A tryptophan on a β-strand lies at the heart of the site considered here, surrounded by loops and charged side chains. The target is an RNA 2-O ribose methyltransferase substrate binding domain-containing protein from Thermodesulfobacteriota, and the binder is a 70-residue minibinder that meets it with two helices. All structures and binding outcomes are computed from modelled interfaces, and none is measured.

Target sequence: MTSFIYGINPVLEALKNNPQSIEKIWFDKNRLSGKKYQILEKAKKLGIPVKISEKLPPKIPAHLNTQGVVAYLLTFNYADLEDIVANWEKRSEVPLVVMLDEVEDPHNVGAIIRSADASGVHGVVIPKVRACEVTETVAKVSAGAVFNLPIAKVTNLKHALQFFKEKGLWVLGLTHKAEKSIYQLDLKIPLVLIVGNEGKGIRPGILEQCDFLAKIPMKGKVESLNVSVAAAIALFETQRQRSIF

Starting binder: MSKEKKERLRKLEELFERNMEAYKKLYDEMQEARKKDPDSEEYKELKKEFYELARKIRKILREYKKVERE

Structure prediction before any mutation:
């Protein structure tokens, strides 16, 4: 099902308030004037694909008063764990999955998802409770990355970890209390990376499920990094080892 | 730690490394078979072998952790 909005003012409001939900914008070639140039300019600045043509796109009812502009909307749906498996199998890549253990701040969740997309992660797993859902705020902070990779919401993180372990993935917990640095571990293996709560870190029951623990070594006086920063460093080091960059 | 414990850990480390090397090779073979035909019997058999080897290695790692605590 294709979702869309139409008309000058509705499209302009979508660009203003929720641009990351827009897949592409169609313009009628013969009706480009006034505020539609404003829409076109904003779309180009935001990197939103634009199509200009004389013919009304398929599946837009001819009786609608589009005013010569239609915005197609992305739809967000949570994935199943099997969708994450299908993603790495279709891409023929060594799996990399990120799991958020009670990361509650939408800014951290959005930033982690953005980094996961940018680094080529195959899926993100979040718990159903004591967590931040994929909201409009998360989508905005992620710069729309929530639409680019499968995100699964699960009732029990331990069950999800067992699922991935049975698929041959190894579980790495990122904690500043670990003995080994991420730079000392072989990250070229099928991997689930776990990051934890902003204050408490990874829960003890989840730590018990980890095959390896790693830290990011630091020289200063602070004892830990913001969780989204730590995740990004670990993800890009993983892909550096895999010769992706 | 006792001499006996050190020898058990060393043997488990050797077993882990040998099986991990085989695991990485099997993963590459599995991916090559998938690229040719993701519906092939060859790919399905390699995938089954890969999952079984991963389970074996995880048992070795669990045994290592158990001995380490003794």
């Amino acid at each position: 099902m294709t979702s869309f909005i139409y008309g000058i003012n509705p499209v302009l409001e979508a660009l203003k308030n929720n641009p990351q939900s827009i897949e592409k914008i169609w313009f009628d070639k013969n009706r480009l004037s006034g505020k539609k140039y404003q829409i076109l300019e904003k779309a180009k600045k935001l990197g939103i694909p634009v199509k200009i043509s004389e013919k009304l796109p398929p599946k837009i009812p001819a009786h609608l008063n589009t005013q010569g502009v239609v915005a197609y909307l992305l739809t967000f749906n949570y994935a199943d764990l099997e969708d994450i498996v299908a993603n790495w199998e279709k891409r023929s890549e060594v799996p990399l999955v990120v799991m958020l253990d009670e990361v509650e701040d939408p800014h951290n969740v959005g930033a982690i998802i953005r980094s996961a997309d940018a680094s080529g992660v195959h899926g993100v797993v979040i718990p159903k409770v004591r967590a931040c859902e994929v909201t409009e705020t998360v989508a905005k902070v992620s710069a729309g990355a929530v639409f680019n990779l499968p995100i699964a919401k699960v009732t029990n993180l331990k069950h999800a970890l067992q699922f991935f372990k049975e698929k041959g993935l190894w579980v790495l917990g990122l904690t500043h209390k670990a003995e080994k640095s991420i730079y000392q571990l072989d990250l070229k293996i099928p991997l689930v990376l776990i990051v934890g709560n902003e204050g408490k870190g990874i829960r003890p029951g989840i730590l018990e499920q980890c095959d390896f623990l790693a830290k990011i070594p630091m020289k200063g006086k602070v004892e830990s990094l913001n969780v989204s920063v730590a995740a990004a460093i670990a993800l890009f080091e993983t892909q550096r080892q895999r010769s992706i960059f | 730690m006792s001499k006996e414990k050190k020898e058990r850990l060393r043997k488990l480390e050797e077993l882990f490394e040998r099986n991990m090397e085989a695991y990485k090779k099997l993963y590459d073979e599995m991916q090559e078979a998938r690229k040719k035909d993701p519906d092939s019997e060859e790919y399905k058999e390699l995938k089954k072998e890969f999952y079984e080897l991963a389970r074996k290695i995880r048992k070795i790692l669990r045994e290592y952790k158990k001995v380490e605590r003794e």

The tryptophan is W170; it and all other residues numbered above 70 belong to the target. At the outset, binder residues M20 and Y23 of helix 1 and I57, R58 and L61 of helix 2 gather around it. Each candidate is built on and compared with the reference, the best design so far.

Introduced into the starting design, Q31M produces no net change in predicted binding. Glutamine on helix 1 only grazes the target's loop residue S92, whereas methionine rests against it. The added contact seems insufficient, and glutamine stays.

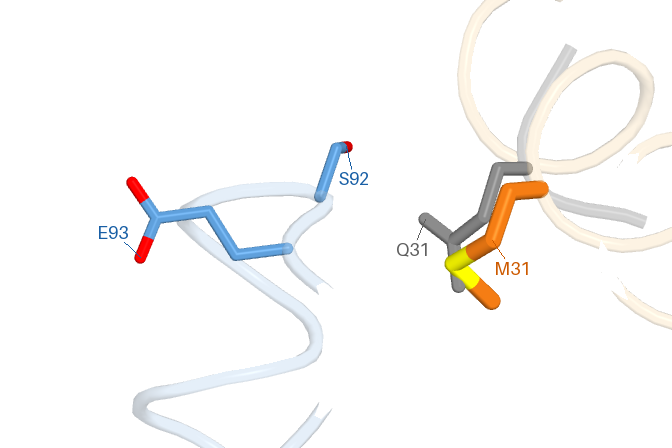
Q31M beside target S92 and E93, with the old side chain gray, the new one orange and target residues blue. Dashes in these pictures mark polar contacts in a single prediction; the text counts only contacts that most of the models share.

The R58K candidate is predicted to be a far worse binder than the reference. Arginine lies against target K165 and W170, hydrogen-bonds to the L169 backbone and forms a salt bridge with D211, despite the like charge of K165. With lysine, the binder cannot be placed reliably, which suggests that positive charge alone is not enough.

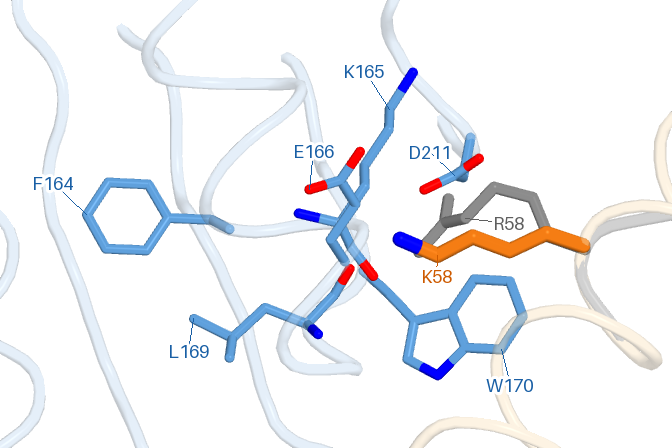
R58K, laid onto the earlier design's pose, with target K165, L169, W170 and D211.

The complex bearing Q31L is predicted to be tighter than that of the reference. Leucine turns glutamine's glancing approach to target S92 into a packing contact. Since methionine does so too, the gain may come from leucine's branched, less flexible shape. Q31L is carried forward.

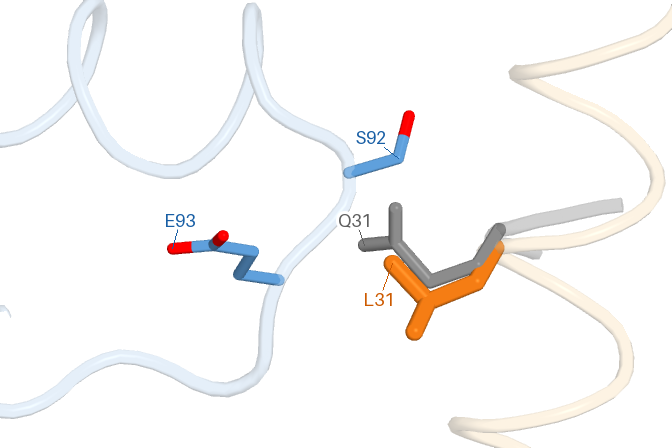
Q31L beside target S92 and E93.

Following K65F, predicted binding is reduced. Lysine, late in helix 2, hydrogen-bonds to the backbone of target C210 and D211. The phenyl ring cannot donate such bonds and finds no lasting contact of its own, so lysine is retained.

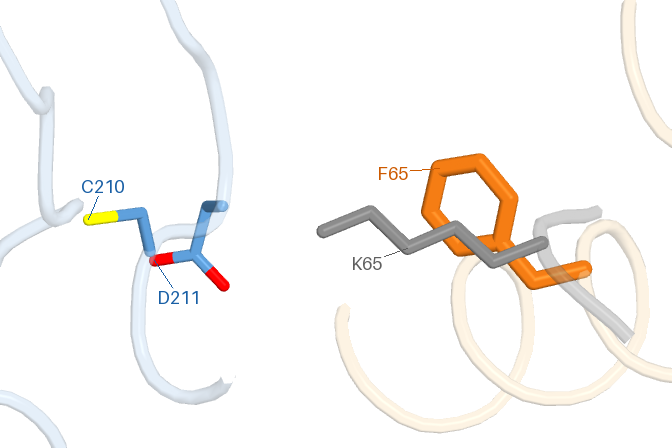
K65F near target C210 and D211.

Candidate A54S behaves in the model as a binder equivalent to the reference. Alanine on helix 2 brushes target G168 and W170, while serine brushes only G168. Its hydroxyl gains no hydrogen bond to the target, and alanine remains.

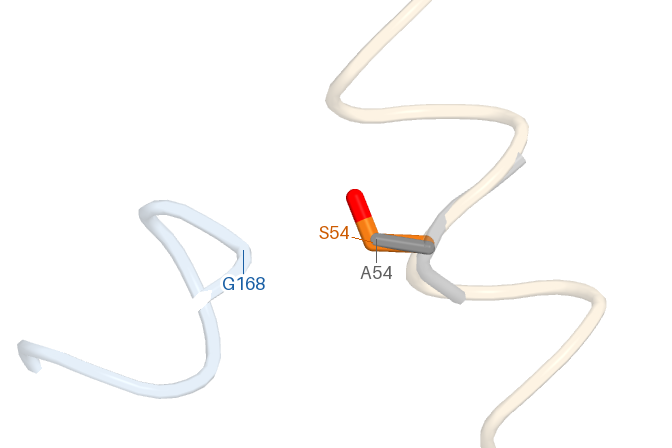
A54S next to target G168.

For L61I, predicted affinity is lower than that of the reference. Leucine sits against target D211 and F212; isoleucine contacts W170 instead, and binder K65 loses its hydrogen bond to the D211 backbone. Branching nearer the main chain apparently suits this spot less well, and leucine is kept.

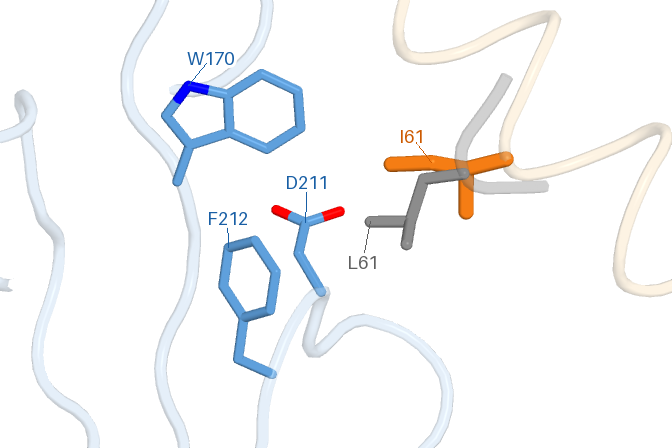
L61I among target W170, D211 and F212.

Placed in the reference, K35R produces no appreciable change in computed binding. Lysine on helix 1 leans on target S92, which arginine scarcely reaches. The charge is conserved and the weakened contact appears to matter little; the mutation is not adopted.

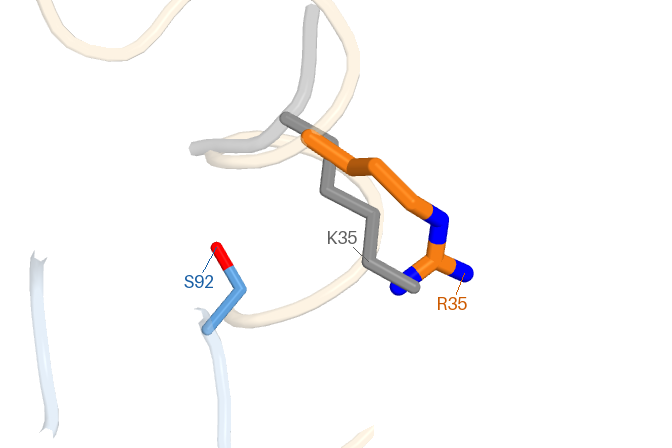
K35R beside target S92.

The K24Q candidate is expected to bind the target less well than the reference. Lysine on helix 1 forms a salt bridge with target D186, whereas neutral glutamine only skims D186 and I189. Losing the charge pair is the likely cost, and lysine stays.

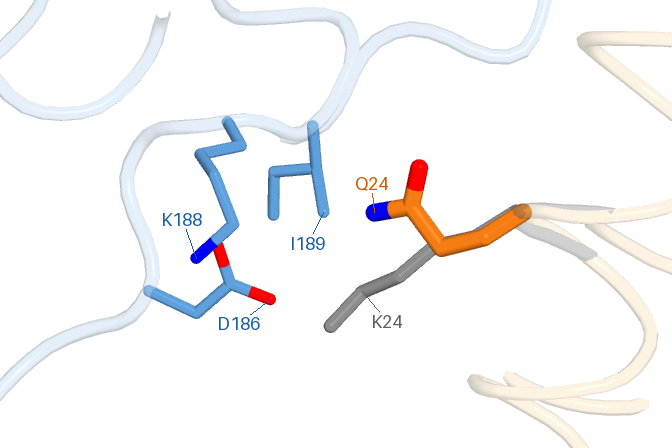
K24Q with target D186, K188 and I189.

The complex formed with I57A is likely much tighter than that of the reference, according to the model. Alanine still touches target W170, as isoleucine does, and new contacts appear along helix 1: binder F16 with W170, K24 with I189 and L31 with E93. Removing bulk from helix 2 plausibly lets the binder settle more closely around the tryptophan. I57A joins Q31L in the reference.

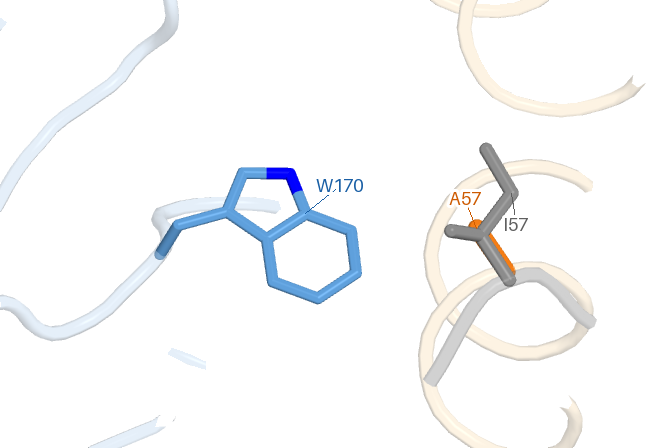
I57A against target W170.

Following R58K in this new background, predicted binding is sharply reduced. Lysine keeps arginine's packing against target K165 and W170 and its hydrogen bond to the L169 backbone, but the D211 salt bridge disappears. Arginine's longer, forked side chain seems able to serve both polar partners at once, and it is retained.

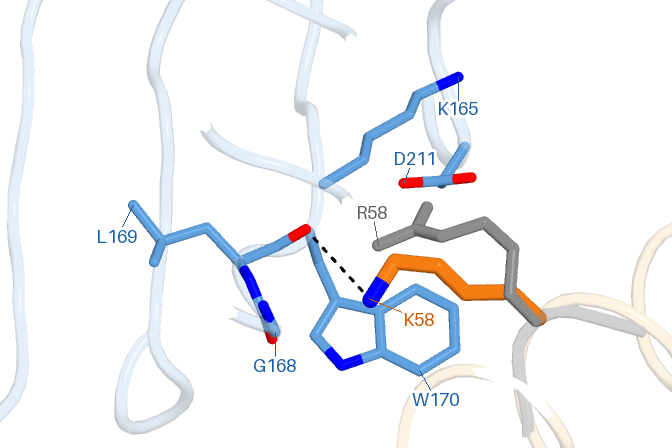
R58K with target K165, G168, L169, W170 and D211.

Candidate K65I is modelled as a binder on a par with the reference. Isoleucine gives up the backbone hydrogen bonds to target C210 and D211, while binder R58 gains one to the K165 backbone. That may compensate, although the different background complicates comparison with K65F. Lysine stays, but its bonds appear not to be indispensable.

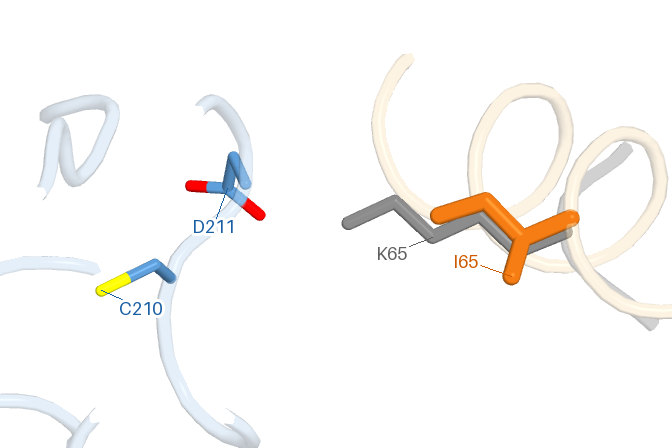
K65I near target C210 and D211.

With R58Y, predicted affinity is far lower than that of the reference. Tyrosine cannot reproduce arginine's salt bridge to target D211, and no dependable binding arrangement emerges. An aromatic ring seems no substitute, even beside W170, and the candidate is set aside.

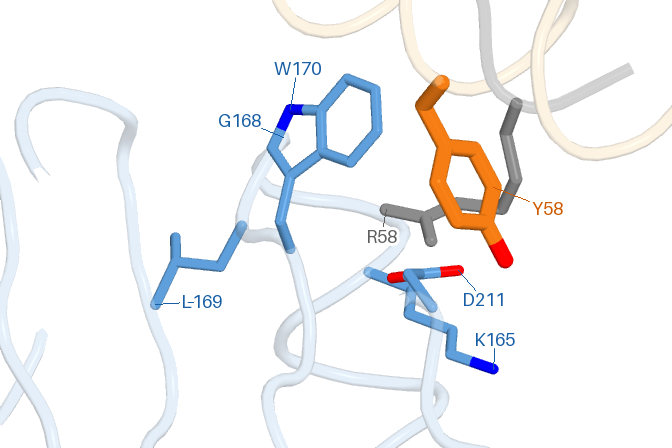
R58Y with target K165, G168, L169, W170 and D211.

Introduced into the reference, R58E produces a large loss in predicted binding. Glutamate still touches target W170, but lacks the L169 hydrogen bond and sets a negative charge beside D211. Attraction presumably becomes repulsion, and arginine is kept.

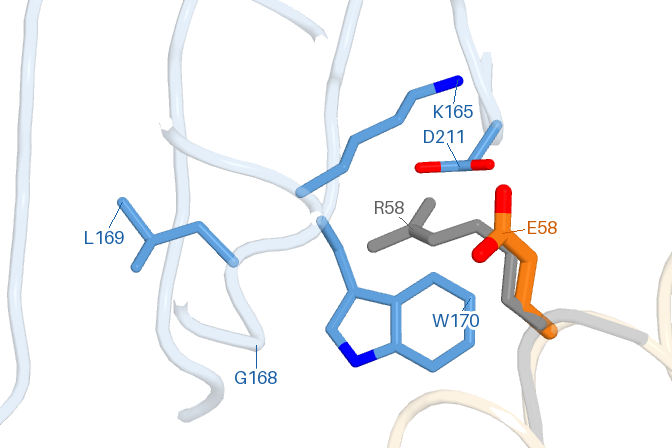
R58E with target K165, G168, L169, W170 and D211.

The candidate combining F16M, M20F and L31T on helix 1 is predicted to be a far worse binder than the reference. Position 16 loses its contacts with target W170 and F212, position 20 keeps W170 but loses I189, and position 31 retreats from S92 and E93 to a faint touch on S92. Packing thins at all three positions, so no single mutation can be blamed, and none is kept.

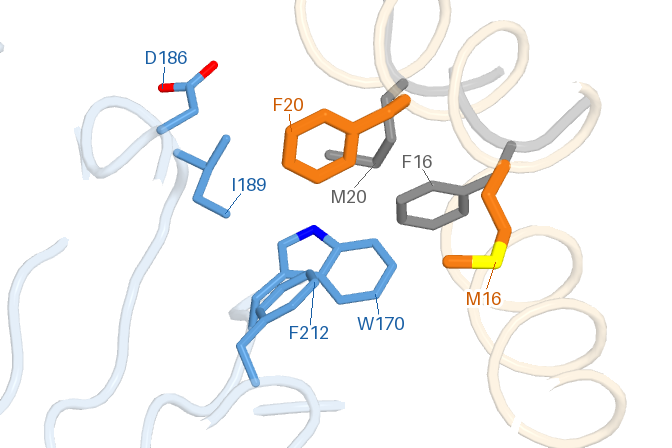
M20F and F16M with target W170, D186, I189 and F212.

The modelled complex bearing F50I is likely about as tight as that of the reference. Phenylalanine on helix 2 covers target G168, while isoleucine makes no persistent contact. Binder R58 gains packing on D211, but Y27 loses its hydrogen bond to the E93 backbone and L61 its contact with W170. The contacts do not explain why these losses cost so little. Phenylalanine remains.

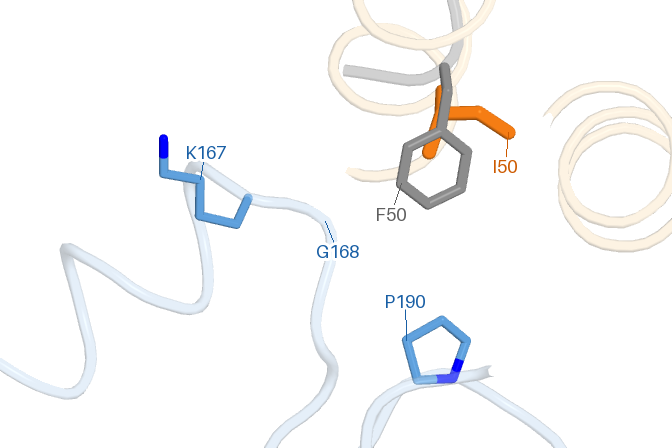
F50I near target K167, G168 and P190.

Following E7R, Y51R and K66R together, predicted binding is enhanced. Positions 7 and 66 have no stable target contact before or after. R51 lies against target K167, as tyrosine does, although it brings like charges together. Binder R55 gains a salt bridge with E166 and R58 a hydrogen bond to the K165 backbone, while L61 loses contact with W170. The new polar bonds may account for the gain, but no one mutation can be credited. All three are carried forward.

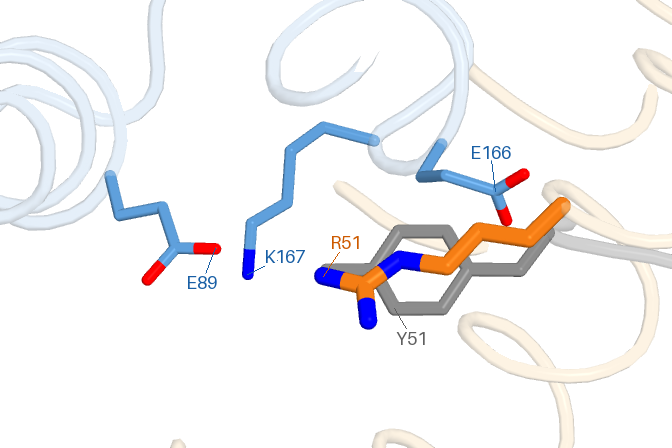
Y51R with target E89, E166 and K167.

The best design therefore carries E7R, Q31L, Y51R, I57A and K66R. It is predicted to bind far better than the starting design, and its interface is modelled with confidence.

Final binder: MSKEKKRRLRKLEELFERNMEAYKKLYDEMLEARKKDPDSEEYKELKKEFRELARKARKILREYKRVERE

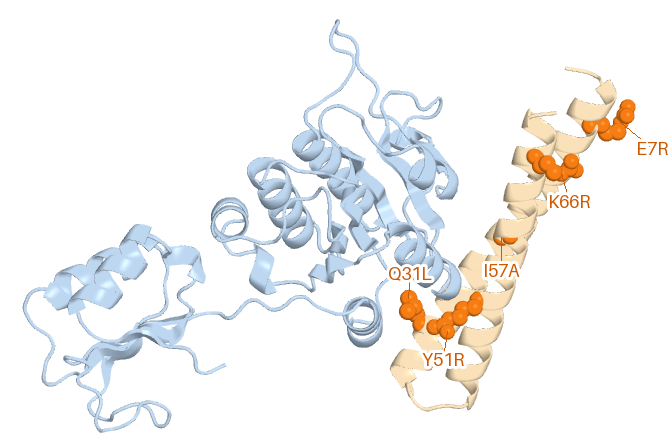
The final complex, with the target pale blue, the binder pale orange and side chains that differ from the start as orange spheres.

For this target, the predictions favor a close hydrophobic fit around W170 and its neighbours I189 and F212. Binder F16, M20 and L61 supply it, with a small residue, alanine, at 57. Leucine is preferred to isoleucine at 61, and to glutamine or methionine at 31, opposite target S92. Binder Y23 hydrogen-bonds to W170 and the G168 backbone, and Y27 covers V94, P95 and P190, although neither tyrosine is tested by mutation.

Around this core, the predictions favor positive side chains facing the target's acidic residues: above all arginine at 58, which links D211 to the backbone of K165 and L169, and then lysine at 24 for D186. Binder R55 with target E166, and K47 with E89, extend that pattern in the final model. Positions 35, 50 and 54 tolerate the substitutions tried, and 65 accepts isoleucine in one background but not phenylalanine in another. The changes to avoid are replacing R58, even with lysine, neutralizing K24, restoring bulk at 57, and thinning the packing at 16, 20 and 31 together.